A minibinder against a Mycoplasmoidales signal peptidase I

The target is signal peptidase I from Mycoplasmoidales, possibly a single domain of it: MFLFIFYFFLVKINGNSMLPLLKNGEWKLAFKYGPYNQKDIIIFEQNGVNVVKMIVGKEGDKIIIKNNNLFINNNLITSLFMGNFGDDIELIVPKNHFFVLGTNLNFSDDSRVFGFINSHQIIGKILF

The starting binder has 63 residues: MKYEFKESKKPTGPVVTIMFFVLSDPEDEKRMERAIEEAAAEGLEAQAILLGNMVRIAFYEKK

A model of the two together, with the target as the first chain:
């Protein structure tokens, strides 16, 4: 039981930025440790609050948002998201950083606004 | 190389692309220099916004 507390924690989802995957008010089980990969849903600290987003890019990934389409290393991944990506973006994710998006694009403040997150900011990943 | 981002003027025309760079990462600094040079060669202007240790650069068409 106390080993469980060292590795896992519960998260209550607040807000709509991860619709339809995560609904406001849901409780989710999170794992405190990595590894952290593309499509993982992570909890991280940003500006003094805990934030939940999906990892779209990790170290070395090429991210292109163009004409409302998302490419990760030249693979089209748009279908995981609803809404509009907004302005075109092109970047390569640097070491120890991640590019993160909410799945409900029009209601998500994410890396399109605040840029990369550092691995030090990550608290855990959602399991189920 | 040192950059001073003294003027964060709003784009006067359509934004073509946005990029993010970590200022303390030497490979990102090289990529940023190359991106700025390539954008200038295409006649684009740049808006840079500092985000702590990162910079957001919007490349846009001049109106």
């Amino acid at each position: 039981m106390f080993l469980f507390i060292f590795y896992f924690f519960l998260v209550k989802i607040n807000g709509n930025s991860m619709l339809p995957l995560l609904k406001n008010g849901e409780w989710k089980l999170a794992f405190k440790y990595g590894p952290y990969n593309q499509k993982d849903i992570i909890i991280f600290e940003q500006n003094g609050v805990n934030v939940v987003k999906m990892i779209v890019g990790k170290e070395g990934d090429k991210i292109i948002i163009k004409n409302n389409n998302l490419f990760i290393n030249n693979n089209l991944i748009t279908s995981l998201f609803m809404g509009n990506f907004g302005d075109d973006i092109e970047l390569i994710v640097p070491k120890n950083h991640f590019f993160v998006l909410g799945t409900n694009l029009n209601f998500s403040d994410d890396s399109r606004v605040f840029g990369f997150i550092n691995s030090h900011q990550i608290i855990g990943k959602i399991l189920f | 190389m040192k950059y001073e981002f003294k003027e964060s003027k709003k784009p006067t025309g359509p934004v073509v692309t946005i990029m993010f760079f970590v200022l303390s990462d030497p490979e990102d600094e090289k990529r940023m220099e190359r991106a700025i040079e390539e954008a200038a060669a295409e006649g684009l202007e740049a808006q840079a916004i500092l985000l702590g240790n990162m910079v957001r650069i919007a490349f846009y068409e001049k109106k």

The site takes in a target strand, Ile89 to Ile92, with Asp87 and Asp88 just before it and Pro94, His97 and Phe99 beyond. It also includes a short helix, Ser111 to Phe114, and the following loop with Gly115, Phe116 and Asn118. Every residue named with a number above 63 belongs to the target, and the rest belong to the binder.

All structures and outcomes here come from prediction, with no affinity measured. Each mutant is made from the baseline, the best design so far, and compared with it.

The first mutant, E33D in the binder's first helix with M54N in its third strand, scores far above the start and becomes the baseline. The start has no reliable placement on the target, but now Asn54 lies against Gly115 and Phe116 and hydrogen-bonds to the Phe116 backbone. A short amide suits exposed main chain, and Asp33 makes no lasting contact, so M54N is the likelier cause, though it is not tested alone.

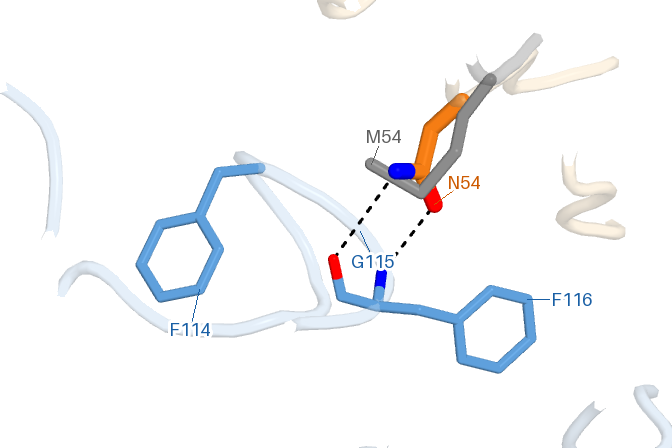
M54N beside target Phe114, Gly115 and Phe116, with the old side chain gray, the new one orange and target residues blue. In every panel, a dashed line is a polar contact in that particular model; the discussion ignores those that don't recur across predictions.

V16K in the first strand and I57V in the third are together predicted to stabilize the complex, and both are kept. Lys16 only grazes Asp88, as the valine did, and position 57 stays off the target. Binder Phe20 loses a contact with Ile89. These contacts do not explain the gain.

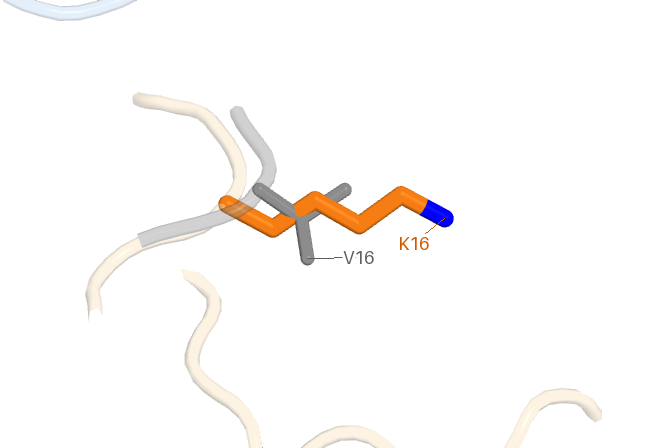
V16K, with no target residue near enough to draw.

M19F in the first strand, with N53S in a loop, scores far below the baseline. Phe19 rests on Glu90 as the methionine did, while Ser53 gives up a faint touch on His97. Binder Val15 and Phe20 pick up contacts with Asp87 and Ile89, respectively, so added contact alone is a poor guide here.

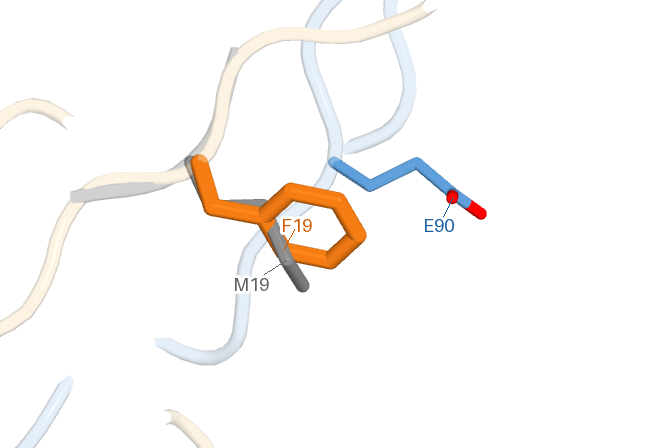
M19F beside target Glu90.

The first-strand pair I18Q and M19N is predicted to destabilize the complex severely, leaving no dependable pose. In the baseline, Ile18 lies against Asp87 and Ile89 and forms backbone-to-backbone hydrogen bonds with Asp88 and Glu90, as paired strands do. Replacing two hydrophobic side chains with amides may undermine that pairing.

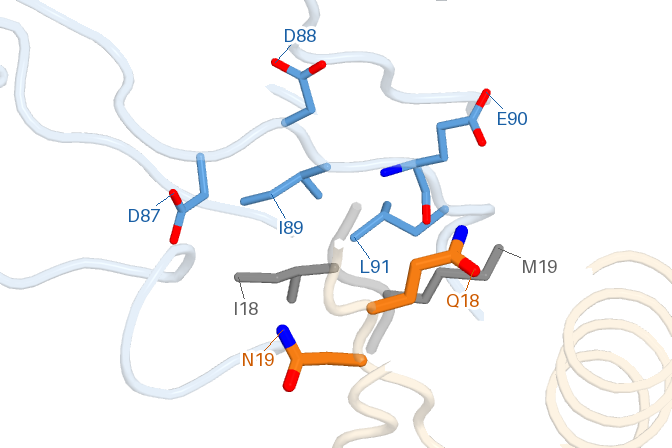
I18Q and M19N laid onto the baseline pose, with target Asp87 through Leu91.

Combining M19F with L51I in the second strand gives a mutant that scores far below the baseline. Position 51 still meets Phe114, and position 19 still meets Glu90, so the contacts offer little explanation. Two poor mutants now share M19F, which casts suspicion on the rigid ring without isolating it.

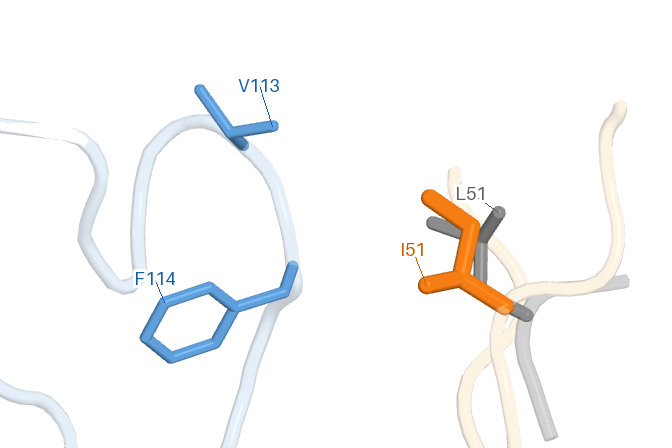
L51I beside target Val113 and Phe114.

F20Q with N54H is predicted to destabilize the complex greatly, and the binder can no longer be placed with confidence. From the first strand, Phe20 had reached Leu91, Arg112, Gly115 and Phe116, bridging the two parts of the site. Glutamine is probably too polar for that surface, while histidine may not reproduce Asn54's backbone hydrogen bond.

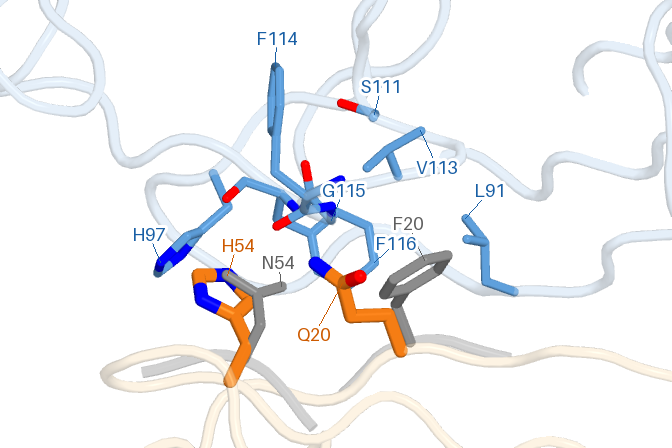
F20Q and N54H laid onto the baseline pose, near target Leu91, His97, Gly115 and Phe116.

At the same positions, F20W and N54F score far below the baseline, again without a settled pose. Tryptophan keeps the aromatic character but may be too large for the space between Leu91 and Phe116. Phenylalanine at 54 has no side-chain group to bond with the Phe116 backbone.

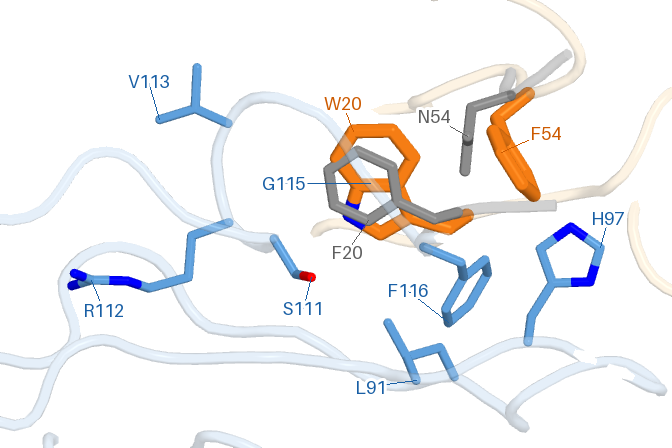
F20W and N54F near target Leu91, His97, Arg112 and Phe116.

Two loop mutations, V22I and N53E, are predicted to stabilize the complex, and both enter the baseline. Ile22 keeps the valine's contacts with Pro94, His97 and Phe116, perhaps filling the space better. Where Asn53 only brushed His97, Glu53 hydrogen-bonds to His97 and Asn118, plausibly through its longer reach. Neighboring Asn54 also gains a hydrogen bond to the Phe114 backbone. The two mutations' shares cannot be separated.

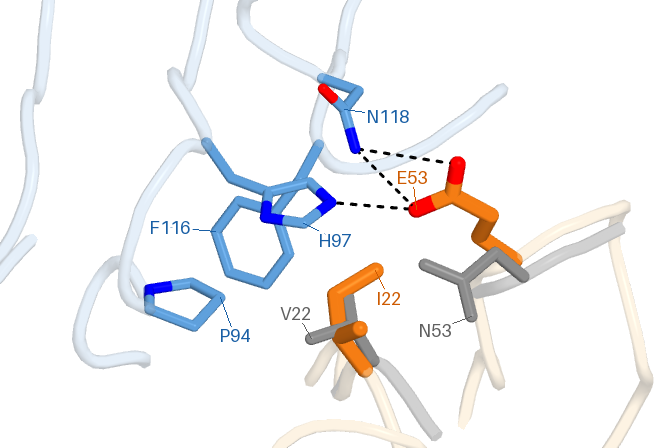
V22I and N53E with target Pro94, His97, Phe116 and Asn118.

T17K in the first strand and E45N in the second score about level with the baseline and are not kept. Thr17 skims Asp88, Ile89 and Glu90, whereas Lys17 lies against Asp88 and forms a salt bridge with Glu90. Position 45 stays out of contact. The cost of ordering and desolvating a lysine may cancel what the bridge offers.

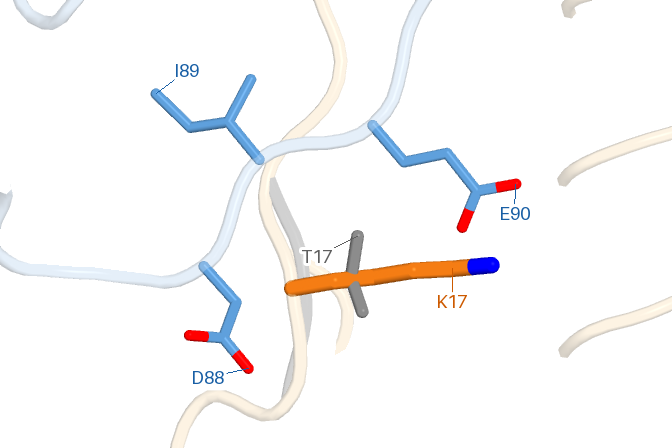
T17K beside target Asp88, Ile89 and Glu90.

I18L, with D28E in the first helix, is predicted to destabilize the complex sharply, and no reliable pose remains. Ile18 had paired with the target backbone, and Asp28 had rested on Pro94. Both mutations look conservative, but leucine lacks the beta-branching that favors a strand, and glutamate's extra length may fit poorly beside the proline.

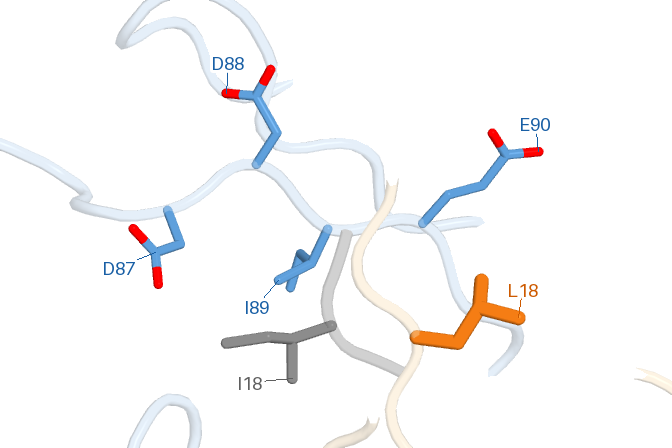
I18L beside target Asp87 through Glu90.

The mutant carrying F20V and E53Q scores far below the baseline, and its placement becomes uncertain. Valine probably cannot span the surface Phe20 covers, which now includes Val113. Glutamine retains Glu53's length but loses the charge, which could weaken the hydrogen bonds to His97 and Asn118.

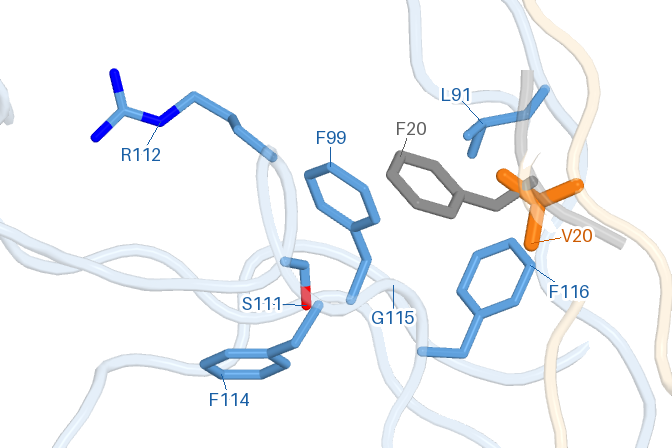
F20V near target Leu91, Phe99, Arg112 and Phe116.

M19V with N54H is predicted to destabilize the complex markedly, with no convincing pose. Valine suits a strand but has less reach toward Glu90 than methionine. Histidine at 54 appears in a second poor mutant, consistent with a ring fitting badly where the amide bonds to the Phe114 and Phe116 backbone.

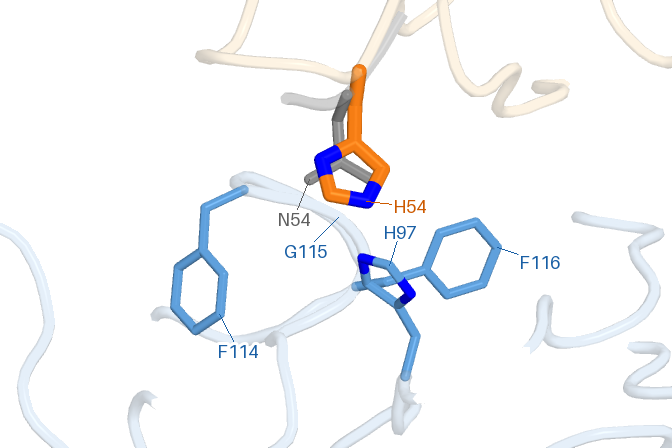
N54H with target His97, Phe114, Gly115 and Phe116.

I18R and F21V, both in the first strand, score far below the baseline and leave the pose unresolved. Arginine might seem a match for nearby Asp87 and Asp88, but Ile18's hydrogen bonds here run through the backbone, and a long, charged side chain may support them poorly. Phe21 hardly reaches Phe116, though it could matter to the binder's own fold.

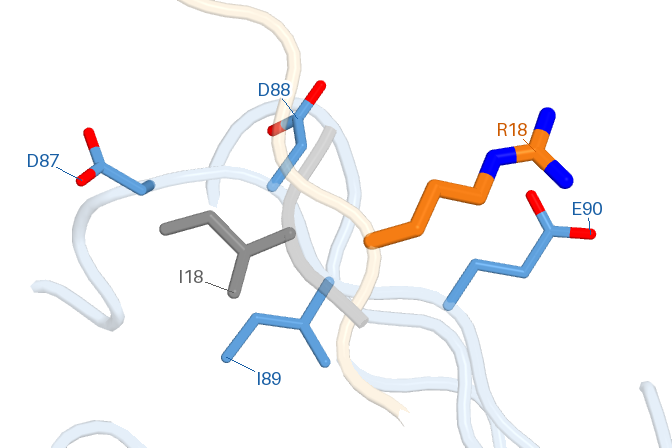
I18R laid onto the baseline pose, with target Asp87 through Glu90.

Together, T17H and N54T are predicted to destabilize the complex substantially. His17 settles against Asp88. Thr54 keeps the packing on Gly115 and Phe116 and the bond to the Phe116 backbone, but loses the bond to Phe114. Elsewhere, Phe20 trades Val113 for Ile89 and Phe99, Leu51 meets Phe114, and Asp28 leaves Pro94. The lost hydrogen bond and this rearrangement may both contribute.

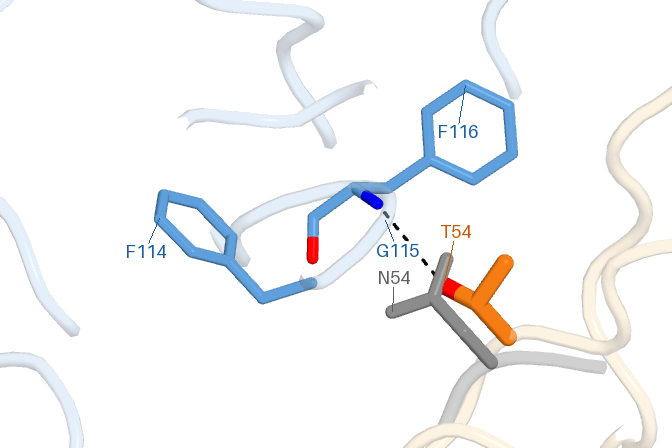
N54T beside target Phe114, Gly115 and Phe116.

D28E with E53M scores far below the baseline and has no trustworthy pose. Methionine cannot replace the carboxylate's hydrogen bonds to His97 and Asn118. However, D28E alters the residue against Pro94 and has already appeared in a poor mutant, so either could be responsible.

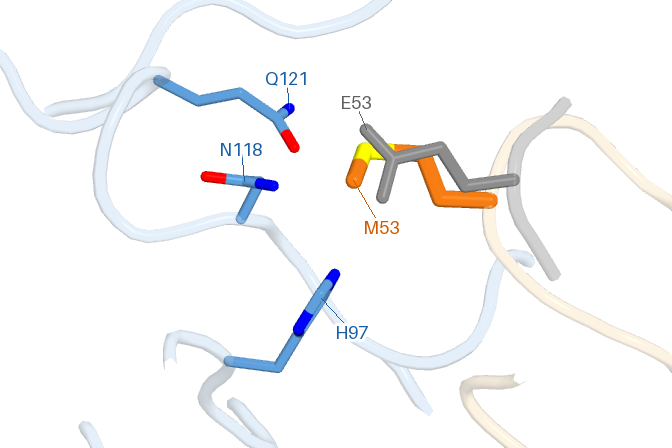
E53M laid onto the baseline pose, with target His97, Asn118 and Gln121.

F20N and N54W are predicted to destabilize the complex heavily, and the binder finds no clear position. The pair puts a small amide at the largely hydrophobic patch around Leu91 and a bulky ring at the backbone of Phe114 to Phe116, apparently the reverse of what each spot prefers.

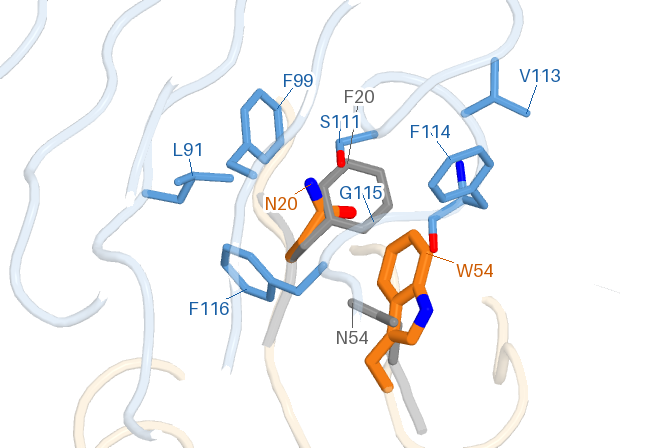
F20N and N54W laid onto the baseline pose, near target Leu91, Phe99, Phe114 and Phe116.

With I18A and F20L, the design scores far below the baseline. Ala18 retains the backbone bonds to Asp88 and Glu90 and touches Ile89 instead of Asp87. Leu20 keeps Leu91, Gly115 and Phe116 and adds Phe99, but loses Arg112 and Val113 on the target helix. Strand pairing alone seems insufficient when these side chains shrink.

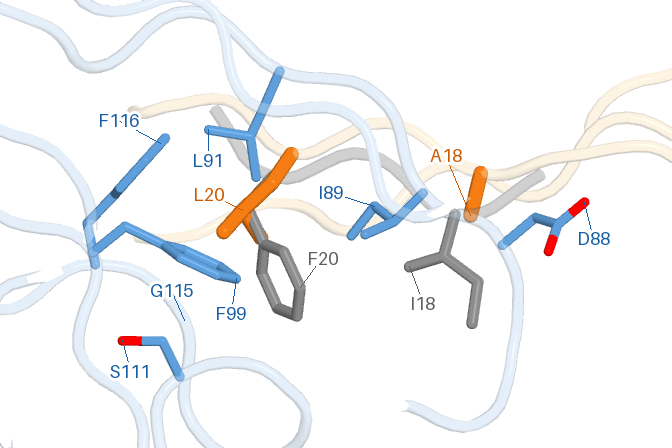
I18A and F20L near target Asp88, Ile89, Leu91, Phe99 and Phe116.

T17K, with R34E in the first helix, is predicted to leave the complex about as stable as before, and the baseline stands. Lys17 again forms a salt bridge with Glu90, while position 34 has no persistent target contact either way. The bridge has now appeared twice without a clear benefit.

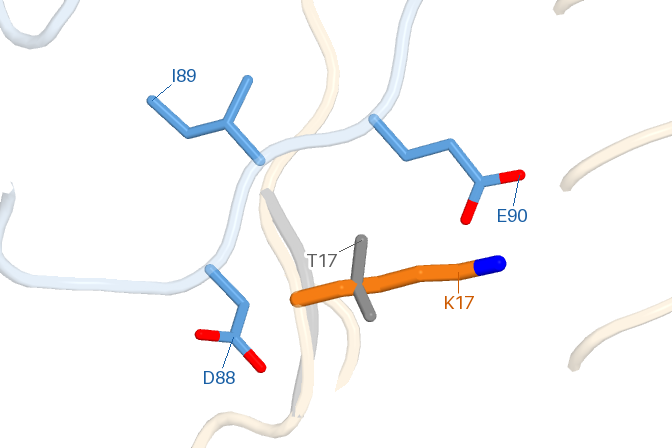
T17K with target Asp88, Ile89 and Glu90.

The best design carries V16K, V22I, E33D, N53E, M54N and I57V, scores far above the start, and has a confidently predicted interface: MKYEFKESKKPTGPVKTIMFFILSDPEDEKRMDRAIEEAAAEGLEAQAILLGENVRVAFYEKK

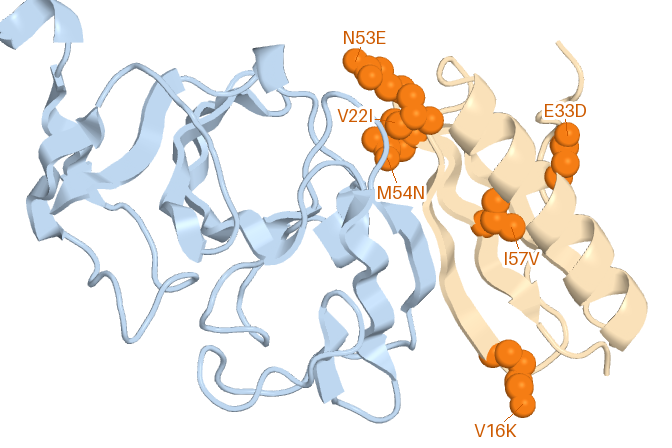
The final complex, with the target pale blue, the binder pale orange and side chains that differ from the start as orange spheres.

The predictions favor a binder strand that pairs with the backbone of target Asp88 and Glu90, with isoleucine at 18, methionine at 19, and phenylalanine at 20 reaching from Leu91 to the helix and Phe116. Hydrophobic Ile22 covers Pro94, His97 and Phe116, while binder Asp28 and Arg31 rest on Pro94 and Ile92, respectively. The favored polar contacts come from a carboxylate at 53, for His97 and Asn118, and a small amide at 54, for the Phe114 and Phe116 backbone.

Because the mutations come in pairs, the cautions are inferences. The predictions disfavor polar replacements at 18 to 20, even modest reshaping of those hydrophobic side chains, rings or threonine at 54, a neutral residue in place of Glu53, and a longer acid at 28. They show no clear reward for a salt bridge from position 17 to Glu90.